# Fitting a nanobody to a DsrE/DsrF-like family protein

This site on a DsrE/DsrF-like family protein from Eubacteriales posed a problem of mixed chemistry. Greasy helical side chains lay beside loops rich in hydroxyls and carboxylates, so a binder had to cover the former without burying the latter unpaired.

Target: MELMKVVFHINEIDKWKTVLANTNNFIKDIGKENVKVEIVANGAAVLIFATSDQNKKNIEIDEISRLSTIGVKINLCKNSLIGFDINDTTLPEYTEVVPSAITKLVKLQMEGYAYIKP

Starting nanobody: EVQLLESGGGEVQPGGSLRLSCAASGFTGRTIGMSWYRQAPGKQREWVSEIYSNGYTRYAESVKGRFTISRDNAKNTLYLQMSSLRAEDTAVYYCAKLDLTSGGQYLEHWGQGTLVTVKP

A model of the two together, with the target as the first chain:
Amino acid sequence: MELMKVVFHINEIDKWKTVLANTNNFIKDIGKENVKVEIVANGAAVLIFATSDQNKKNIEIDEISRLSTIGVKINLCKNSLIGFDINDTTLPEYTEVVPSAITKLVKLQMEGYAYIKP
Amino acid sequence: EVQLLESGGGEVQPGGSLRLSCAASGFTGRTIGMSWYRQAPGKQREWVSEIYSNGYTRYAESVKGRFTISRDNAKNTLYLQMSSLRAEDTAVYYCAKLDLTSGGQYLEHWGQGTLVTVKP
Repeated sequence: MELMKVVFHINEIDKWKTVLANTNNFIKDIGKENVKVEIVANGAAVLIFATSDQNKKNIEIDEISRLSTIGVKINLCKNSLIGFDINDTTLPEYTEVVPSAITKLVKLQMEGYAYIKP
Repeated sequence: EVQLLESGGGEVQPGGSLRLSCAASGFTGRTIGMSWYRQAPGKQREWVSEIYSNGYTRYAESVKGRFTISRDNAKNTLYLQMSSLRAEDTAVYYCAKLDLTSGGQYLEHWGQGTLVTVKP
């Protein structure tokens, strides 16, 4: 089976629950060995790692971490992190800081990733 | 050492308004954001609202449209304007401040709380 590749774009902190559910459903439908999944977060979506909202900390951060262990790449826009004063060194080790979310999204689409923004 | 002191709590009728204040002093590192929490008797403390250094704000669904968070950087003071108050808003309200240290660590600081009572 050829790899099915998807990039989820998120730019709102309150959309993480939906994106994570969609990611899980996709992996379940196709099988983790048959997919490549990346998430690209910019704007207020990067606040998931700095929010004081305890429900997001206790649920969504744990799910992001779990997905990273099965190969989902978590990309965070540097410009968005700077805009919220989020220091790269405080981010979980599984995250990748990219210079620009737009550039990353373009590169992934040029590599054959389907683009989905829920 | 960061110190947070809440004030402005009190007793109010349903439908009334209160403005809470949180005066911050001490540590002069980079403040990432400030927030309000509340704890009703016998309940777990719950997040109410947050404001970040760039002015971005968020609200719990239960208070959206009724509460407004703001800050005065010159006075180093956080506010929570509460309107259309309901009995379920009765709680001790806490101010919290998230700072980034020079060593690259986040530290969260808490106030002592101020009581808001909305009469039944």

All structures and effects on binding were computed from a model of the interface, and none was measured. Numbering runs sequentially along each chain, without an antibody scheme. Each round began from the best design so far, the parent.

## Round 1: E to H at position 50

Binder E50, in CDR2, hydrogen-bonded to target T51 and S52, including the S52 backbone. The histidine variant seemed, in prediction, to bind far less strongly than the parent. No reliable pose emerged, perhaps because an imidazole could not accept several hydrogen bonds as a carboxylate can.

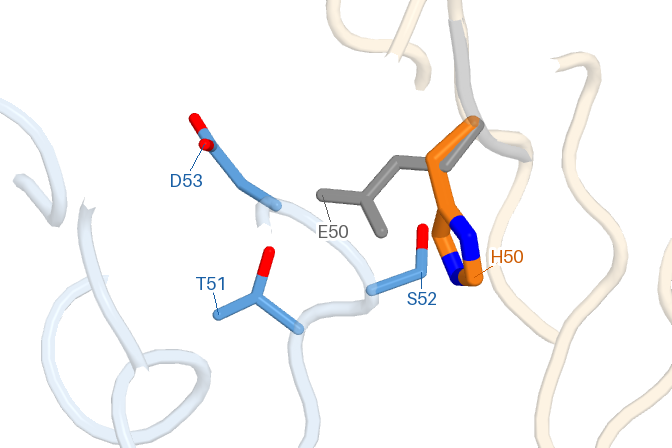
E to H at position 50, with the old side chain gray, the new one orange and target T51, S52 and D53 blue. Dashes in these pictures mark polar contacts in a single prediction; a bond that most other predictions lack is treated as absent in the text.

## Round 2: I to H at position 32

Binder I32, in CDR1, rested against target D85. With histidine, the predicted binding outlook was strongly negative. The nanobody could not be placed with confidence, leaving no contacts to explain the loss.

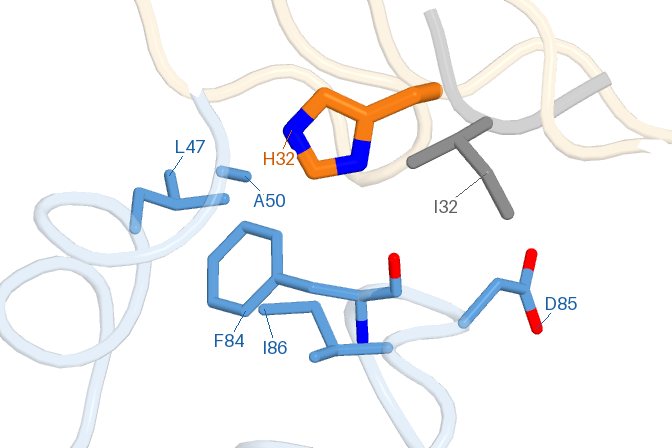
I to H at position 32, near target F84, D85 and I86.

## Round 3: E to L at position 50

Leucine replaced the glutamate that bonded to target T51 and S52. When this was modeled, the complex was greatly destabilized. The pose was uncertain, but a hydrocarbon would presumably have left both hydroxyls short of a partner.

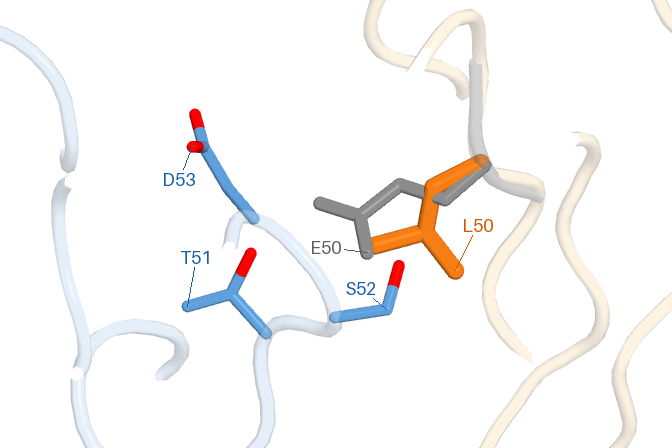
E to L at position 50, overlaid on the parent's pose beside target T51, S52 and D53.

## Round 4: Y to A at position 52

Binder Y52, in CDR2, lay against target L47 and hydrogen-bonded to the backbone of target A50. Versus the parent, the alanine variant was predicted to bind much more weakly. It found no convincing pose, probably because a methyl could not cover the helix as the ring had.

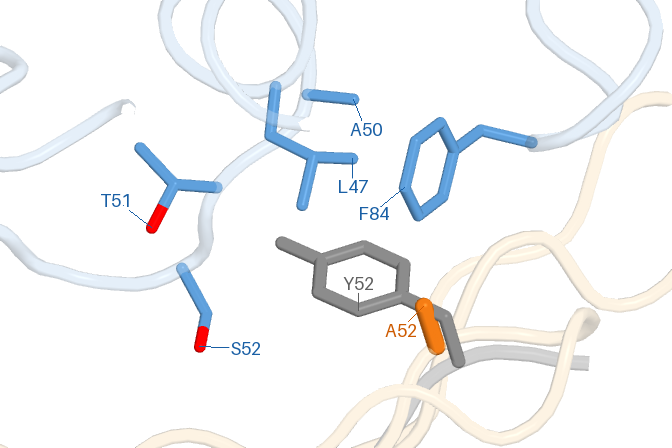
Y to A at position 52, overlaid on the parent's pose near target L47, A50 and F84.

## Round 5: S to Y at position 35, E to D at position 50

Binder S35, in CDR1, grazed target S52, while binder E50 held target T51 and S52. The double variant appeared to bind far less strongly in the model. No dependable pose remained. Tyrosine may have crowded the loop, or aspartate fallen short of it, but neither was tested alone.

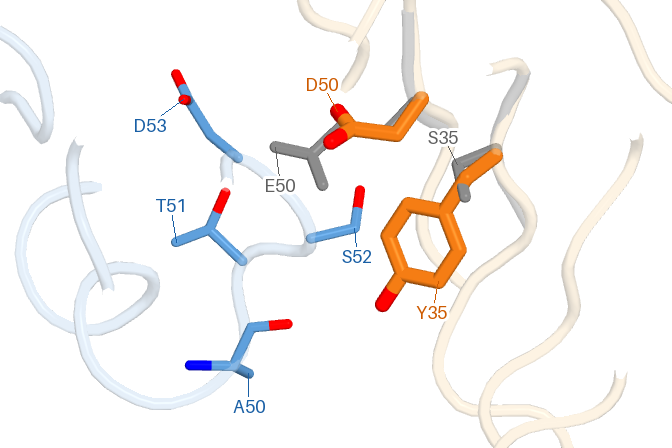
S to Y at position 35 and E to D at position 50, overlaid near target T51 and S52.

## Round 6: G to A at position 33

Binder G33, in CDR1, had no lasting contact with the target. The computed outlook for alanine was positive, and it was carried forward. A33 made no lasting contact either, and binder Y52 and Y106 lost hydrogen bonds to the target backbone. The contacts did not explain the gain, though alanine may have stiffened the loop.

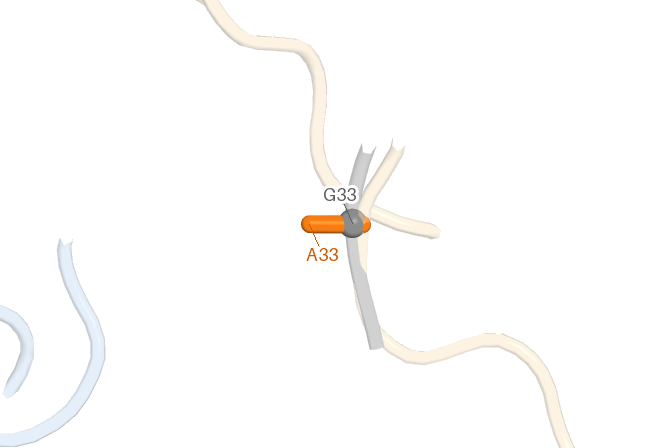
G to A at position 33, with no target residue close enough to draw.

## Round 7: E to L at position 108

Binder E108, in CDR3, had no regular partner on the target. When leucine was modeled, the complex was essentially unaffected, and the parent stayed. L108 found no partner either, which probably explained the indifference.

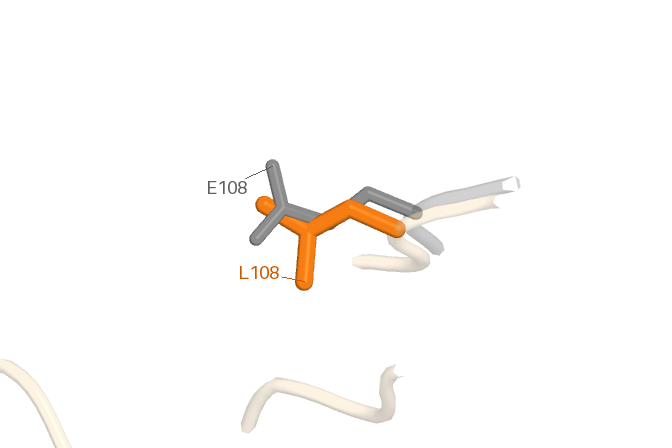
E to L at position 108, with no target residue in range.

## Round 8: S to R at position 102

Binder S102, in CDR3, also lacked a consistent target contact. Set against the parent, the arginine variant was expected to bind more weakly. R102 did not engage the target, while binder I32 and S53 lost their hold on target D85, suggesting an indirect cost.

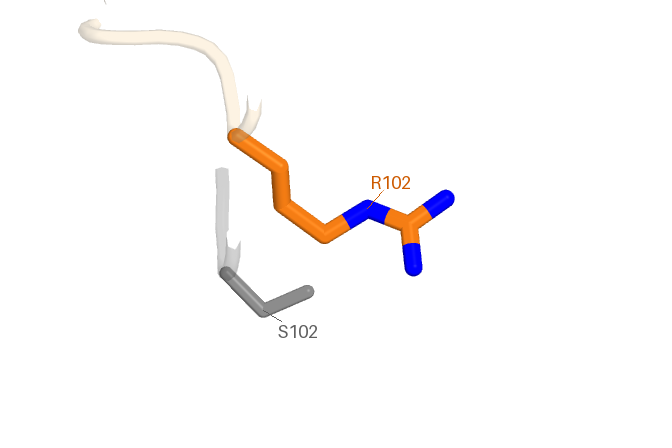
S to R at position 102, with no target residue nearby.

## Round 9: G to F at position 29, S to R at position 102

Neither binder G29, in CDR1, nor S102 touched the target consistently. The pair seemed, by prediction, to bind more strongly than the parent, and both were kept.

F29 made no lasting contact and R102 only brushed target T90, but the pose shifted. Binder R30 and I32 left target D85, binder Y37 and L98 gained contacts with target S52, and binder L100 settled against target A50. Since arginine alone had hurt, F29 probably made the difference indirectly, alone or in concert with R102.

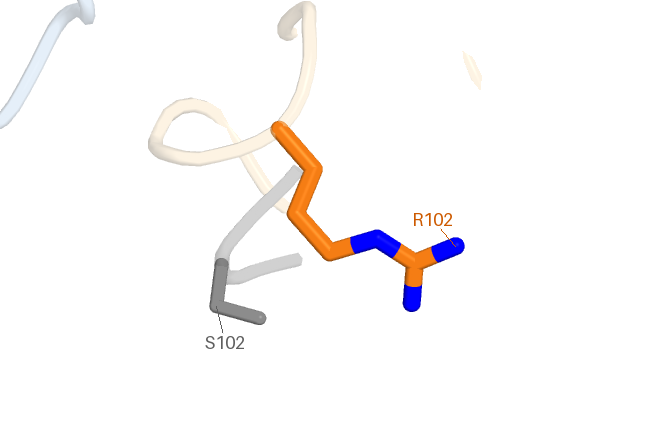
S to R at position 102, with the old binder laid onto the new pose and no target residue in range.

## Round 10: L to I at position 100

Binder L100, in CDR3, lay against target A50 and I86 and shared a backbone hydrogen bond with target N87. The predicted outlook for isoleucine was neutral, so leucine stayed. In a shifted pose, I100 met target A50 and T90, apparently trading one set of contacts for a comparable one.

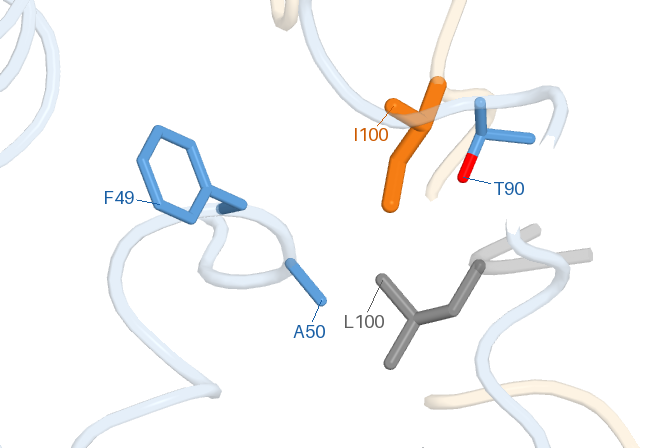
L to I at position 100, overlaid on the new pose with target F49, A50 and T90.

## Round 11: E to N at position 50

Binder E50 still bridged target T51 and S52. Modeling asparagine there destabilized the complex severely. N50 kept a hydrogen bond to target S52 but lost those to T51 and the S52 backbone. The shorter, neutral amide probably lacked the reach and accepting capacity this loop needed.

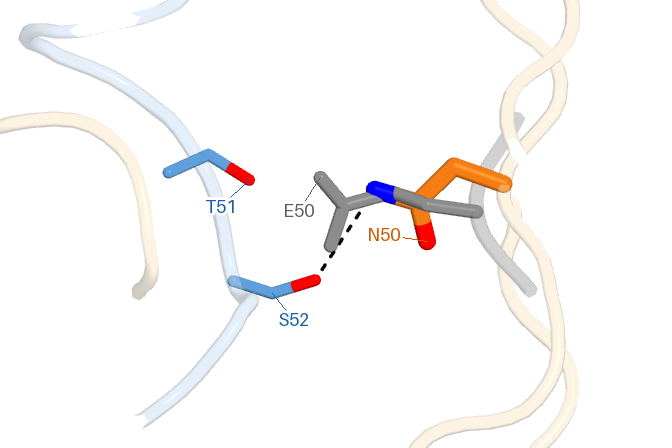
E to N at position 50, beside target T51 and S52.

## Round 12: R to H at position 58, L to I at position 100

Binder R58, in CDR2, leaned on target I13, hydrogen-bonded to target T51 and formed a salt bridge with target D53. Binder L100 covered target A50 and I86. Compared with the parent, this variant was predicted to bind more weakly. H58 touched target I13 and D53 without either polar bond, and I100 moved to target D85. Isoleucine alone had been neutral, so histidine was the likelier cause.

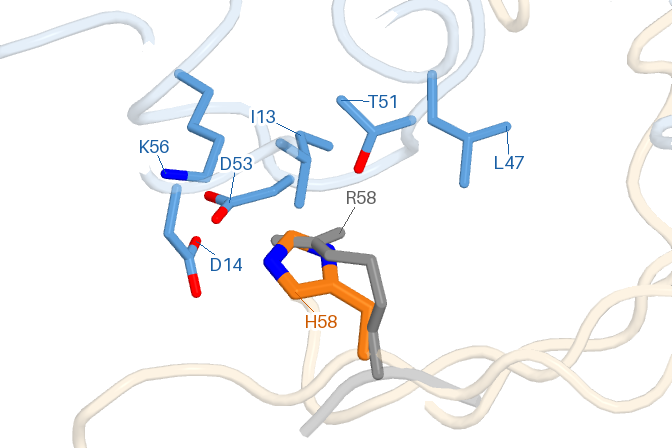
R to H at position 58, near target I13, T51 and D53.

## Round 13: N to L at position 54, Q to E at position 105

Binder N54, in CDR2, bonded to the backbone of target G83 and rested on target F84. Binder Q105, in CDR3, bonded to the backbone of target F49. The modeled variant seemed to bind far less strongly. L54 only skimmed target G83, and E105 lost steady contact. Both replacements removed amides that could donate to backbone carbonyls, so either might have been responsible.

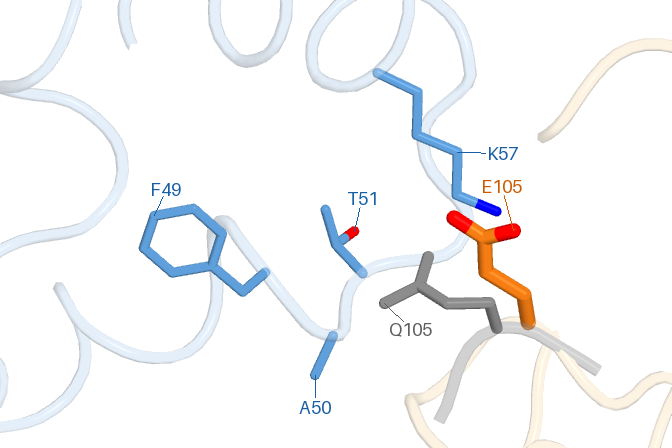
Q to E at position 105, near target F49, A50 and K57.

## Round 14: R to L at position 58

Leucine replaced the arginine that touched target I13, T51 and D53. The computed binding outlook was favorable, and this became the parent. L58 retained only the contact with target I13. The salt bridge was apparently dispensable, perhaps because leucine covered that greasy side chain without the cost of desolvating a charge.

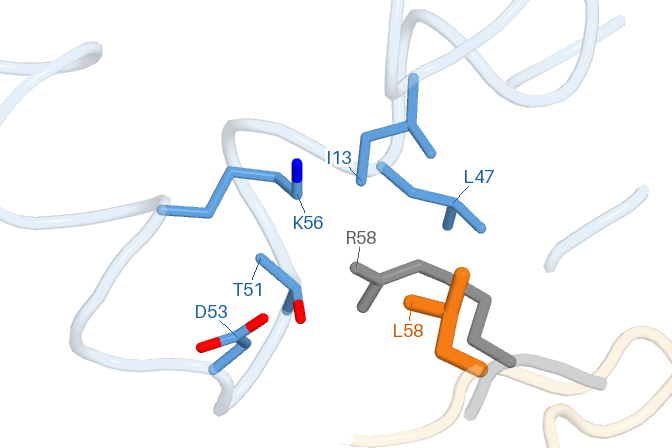
R to L at position 58, with target I13, T51 and D53.

## Round 15: L to F at position 58

Binder L58 sat against target I13. When phenylalanine was modeled, the complex was sharply destabilized. F58 touched both target I13 and T51, so lost contacts were no explanation. The rigid ring may have been too bulky here.

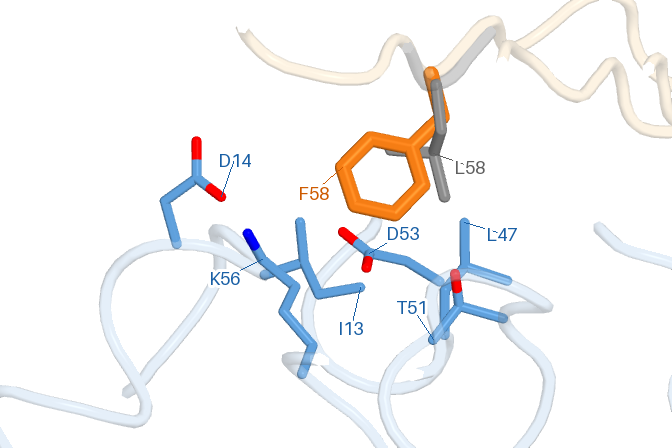
L to F at position 58, near target I13, L47 and T51.

## Round 16: S to D at position 53

Binder S53, in CDR2, hydrogen-bonded to target D85. Relative to the parent, the aspartate variant had much weaker predicted binding. The nanobody adopted a different pose, with the new aspartate salt-bridged to target K28. Repulsion from target D85 had probably disfavored the original arrangement.

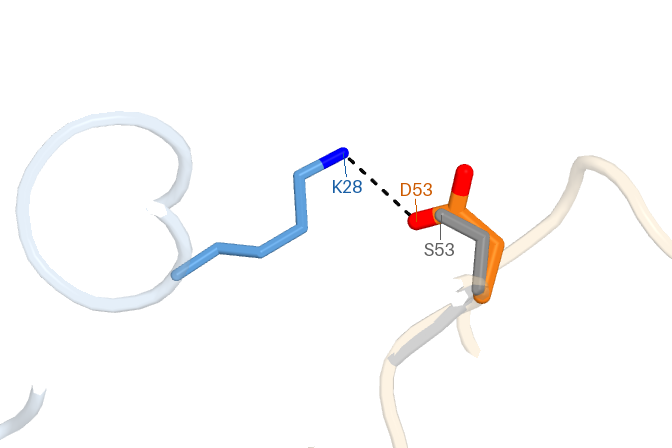
S to D at position 53, overlaid on the new pose with target K28.

## Round 17: L to I at positions 58 and 98

Binder L58 rested on target I13, while binder L98, in CDR3, grazed target A50 and S52. The variant appeared, computationally, to bind less strongly. I58 only brushed target I13 and T51, and I98 only target S52. Branching nearer the backbone may have spoiled the fit at either position.

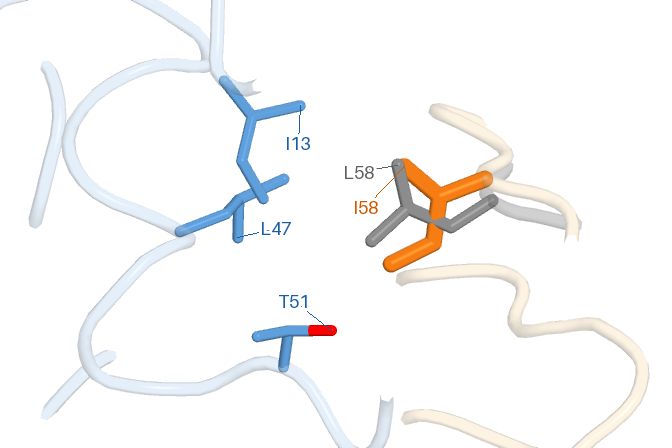
L to I at position 58, beside target I13, L47 and T51.

## Round 18: E to L at position 108

Binder E108 still lacked a steady target contact. On this parent, the predicted outlook for leucine was positive, and it was kept. L108 lightly touched target S52. Binder S35 and Y37 gained hydrogen bonds to that serine, and binder Y52 gained one to target T51, although bonds to target N87 were lost. The replacement had been neutral in round 7, so its value probably depended on the intervening changes.

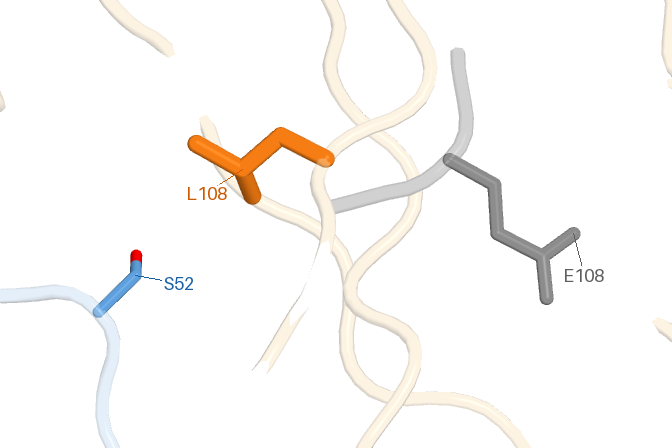
E to L at position 108, overlaid on the new pose with target S52.

## Round 19: L to D at position 98

Binder L98 now pressed against target S52. With aspartate modeled, the complex was greatly destabilized. D98 scarcely reached that serine, and binder Y37, Y52 and S53 each lost a hydrogen bond. Burying a charge beside a loop already held by binder E50 was probably costly.

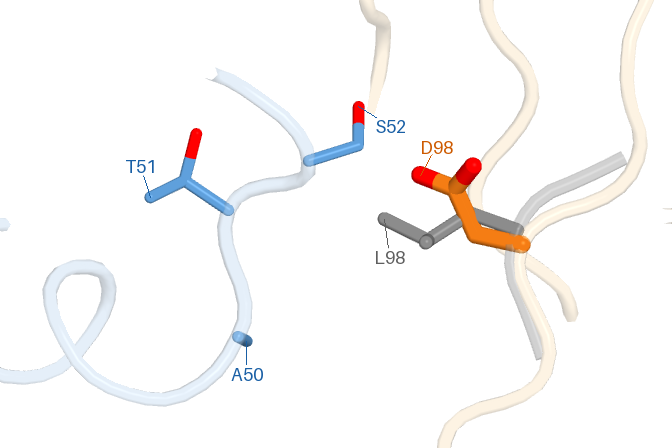
L to D at position 98, near target A50, T51 and S52.

## What this target wants from a binder

The best design came from round 18 and was predicted to bind far better than the start. It carried G to F at position 29, G to A at 33, R to L at 58, S to R at 102 and E to L at 108.

Final nanobody: EVQLLESGGGEVQPGGSLRLSCAASGFTFRTIAMSWYRQAPGKQREWVSEIYSNGYTLYAESVKGRFTISRDNAKNTLYLQMSSLRAEDTAVYYCAKLDLTRGGQYLLHWGQGTLVTVKP

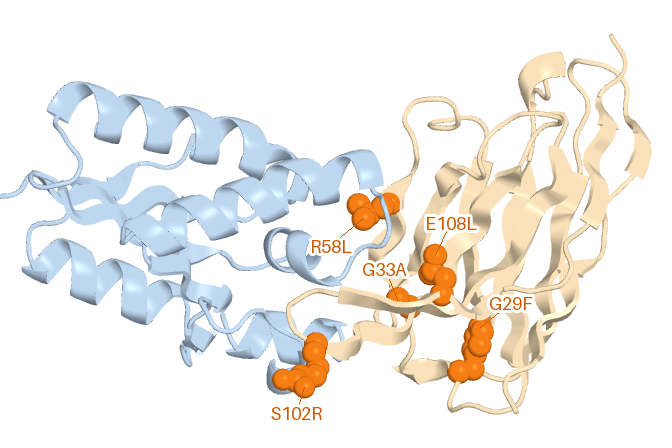
The final complex, with the target pale blue, the binder pale orange and side chains that differ from the start as orange spheres.

The predictions favored a polar grip on target T51 and S52, centered on binder E50 and supported by binder S35, Y37 and Y52. Binder Y52 and Y56 laid aromatic rings over target L47 and F84, while the small, neutral S53 and N54 of the binder bonded to the target's G83 to D85 stretch. Leucine was the best residue tried at position 58, facing target I13. In CDR3, L98 covered target S52, L100 covered target A50, I86 and T90, the G103 and G104 backbones bonded to target T90, and Y106 lay against target Q54 and K57.

The predictions disfavored replacing binder E50, removing the ring at 52, histidine at 32, an aromatic at 58, and acids at 53 or 98. They also rewarded some replacements that hardly touched the target, in ways that could depend on the parent.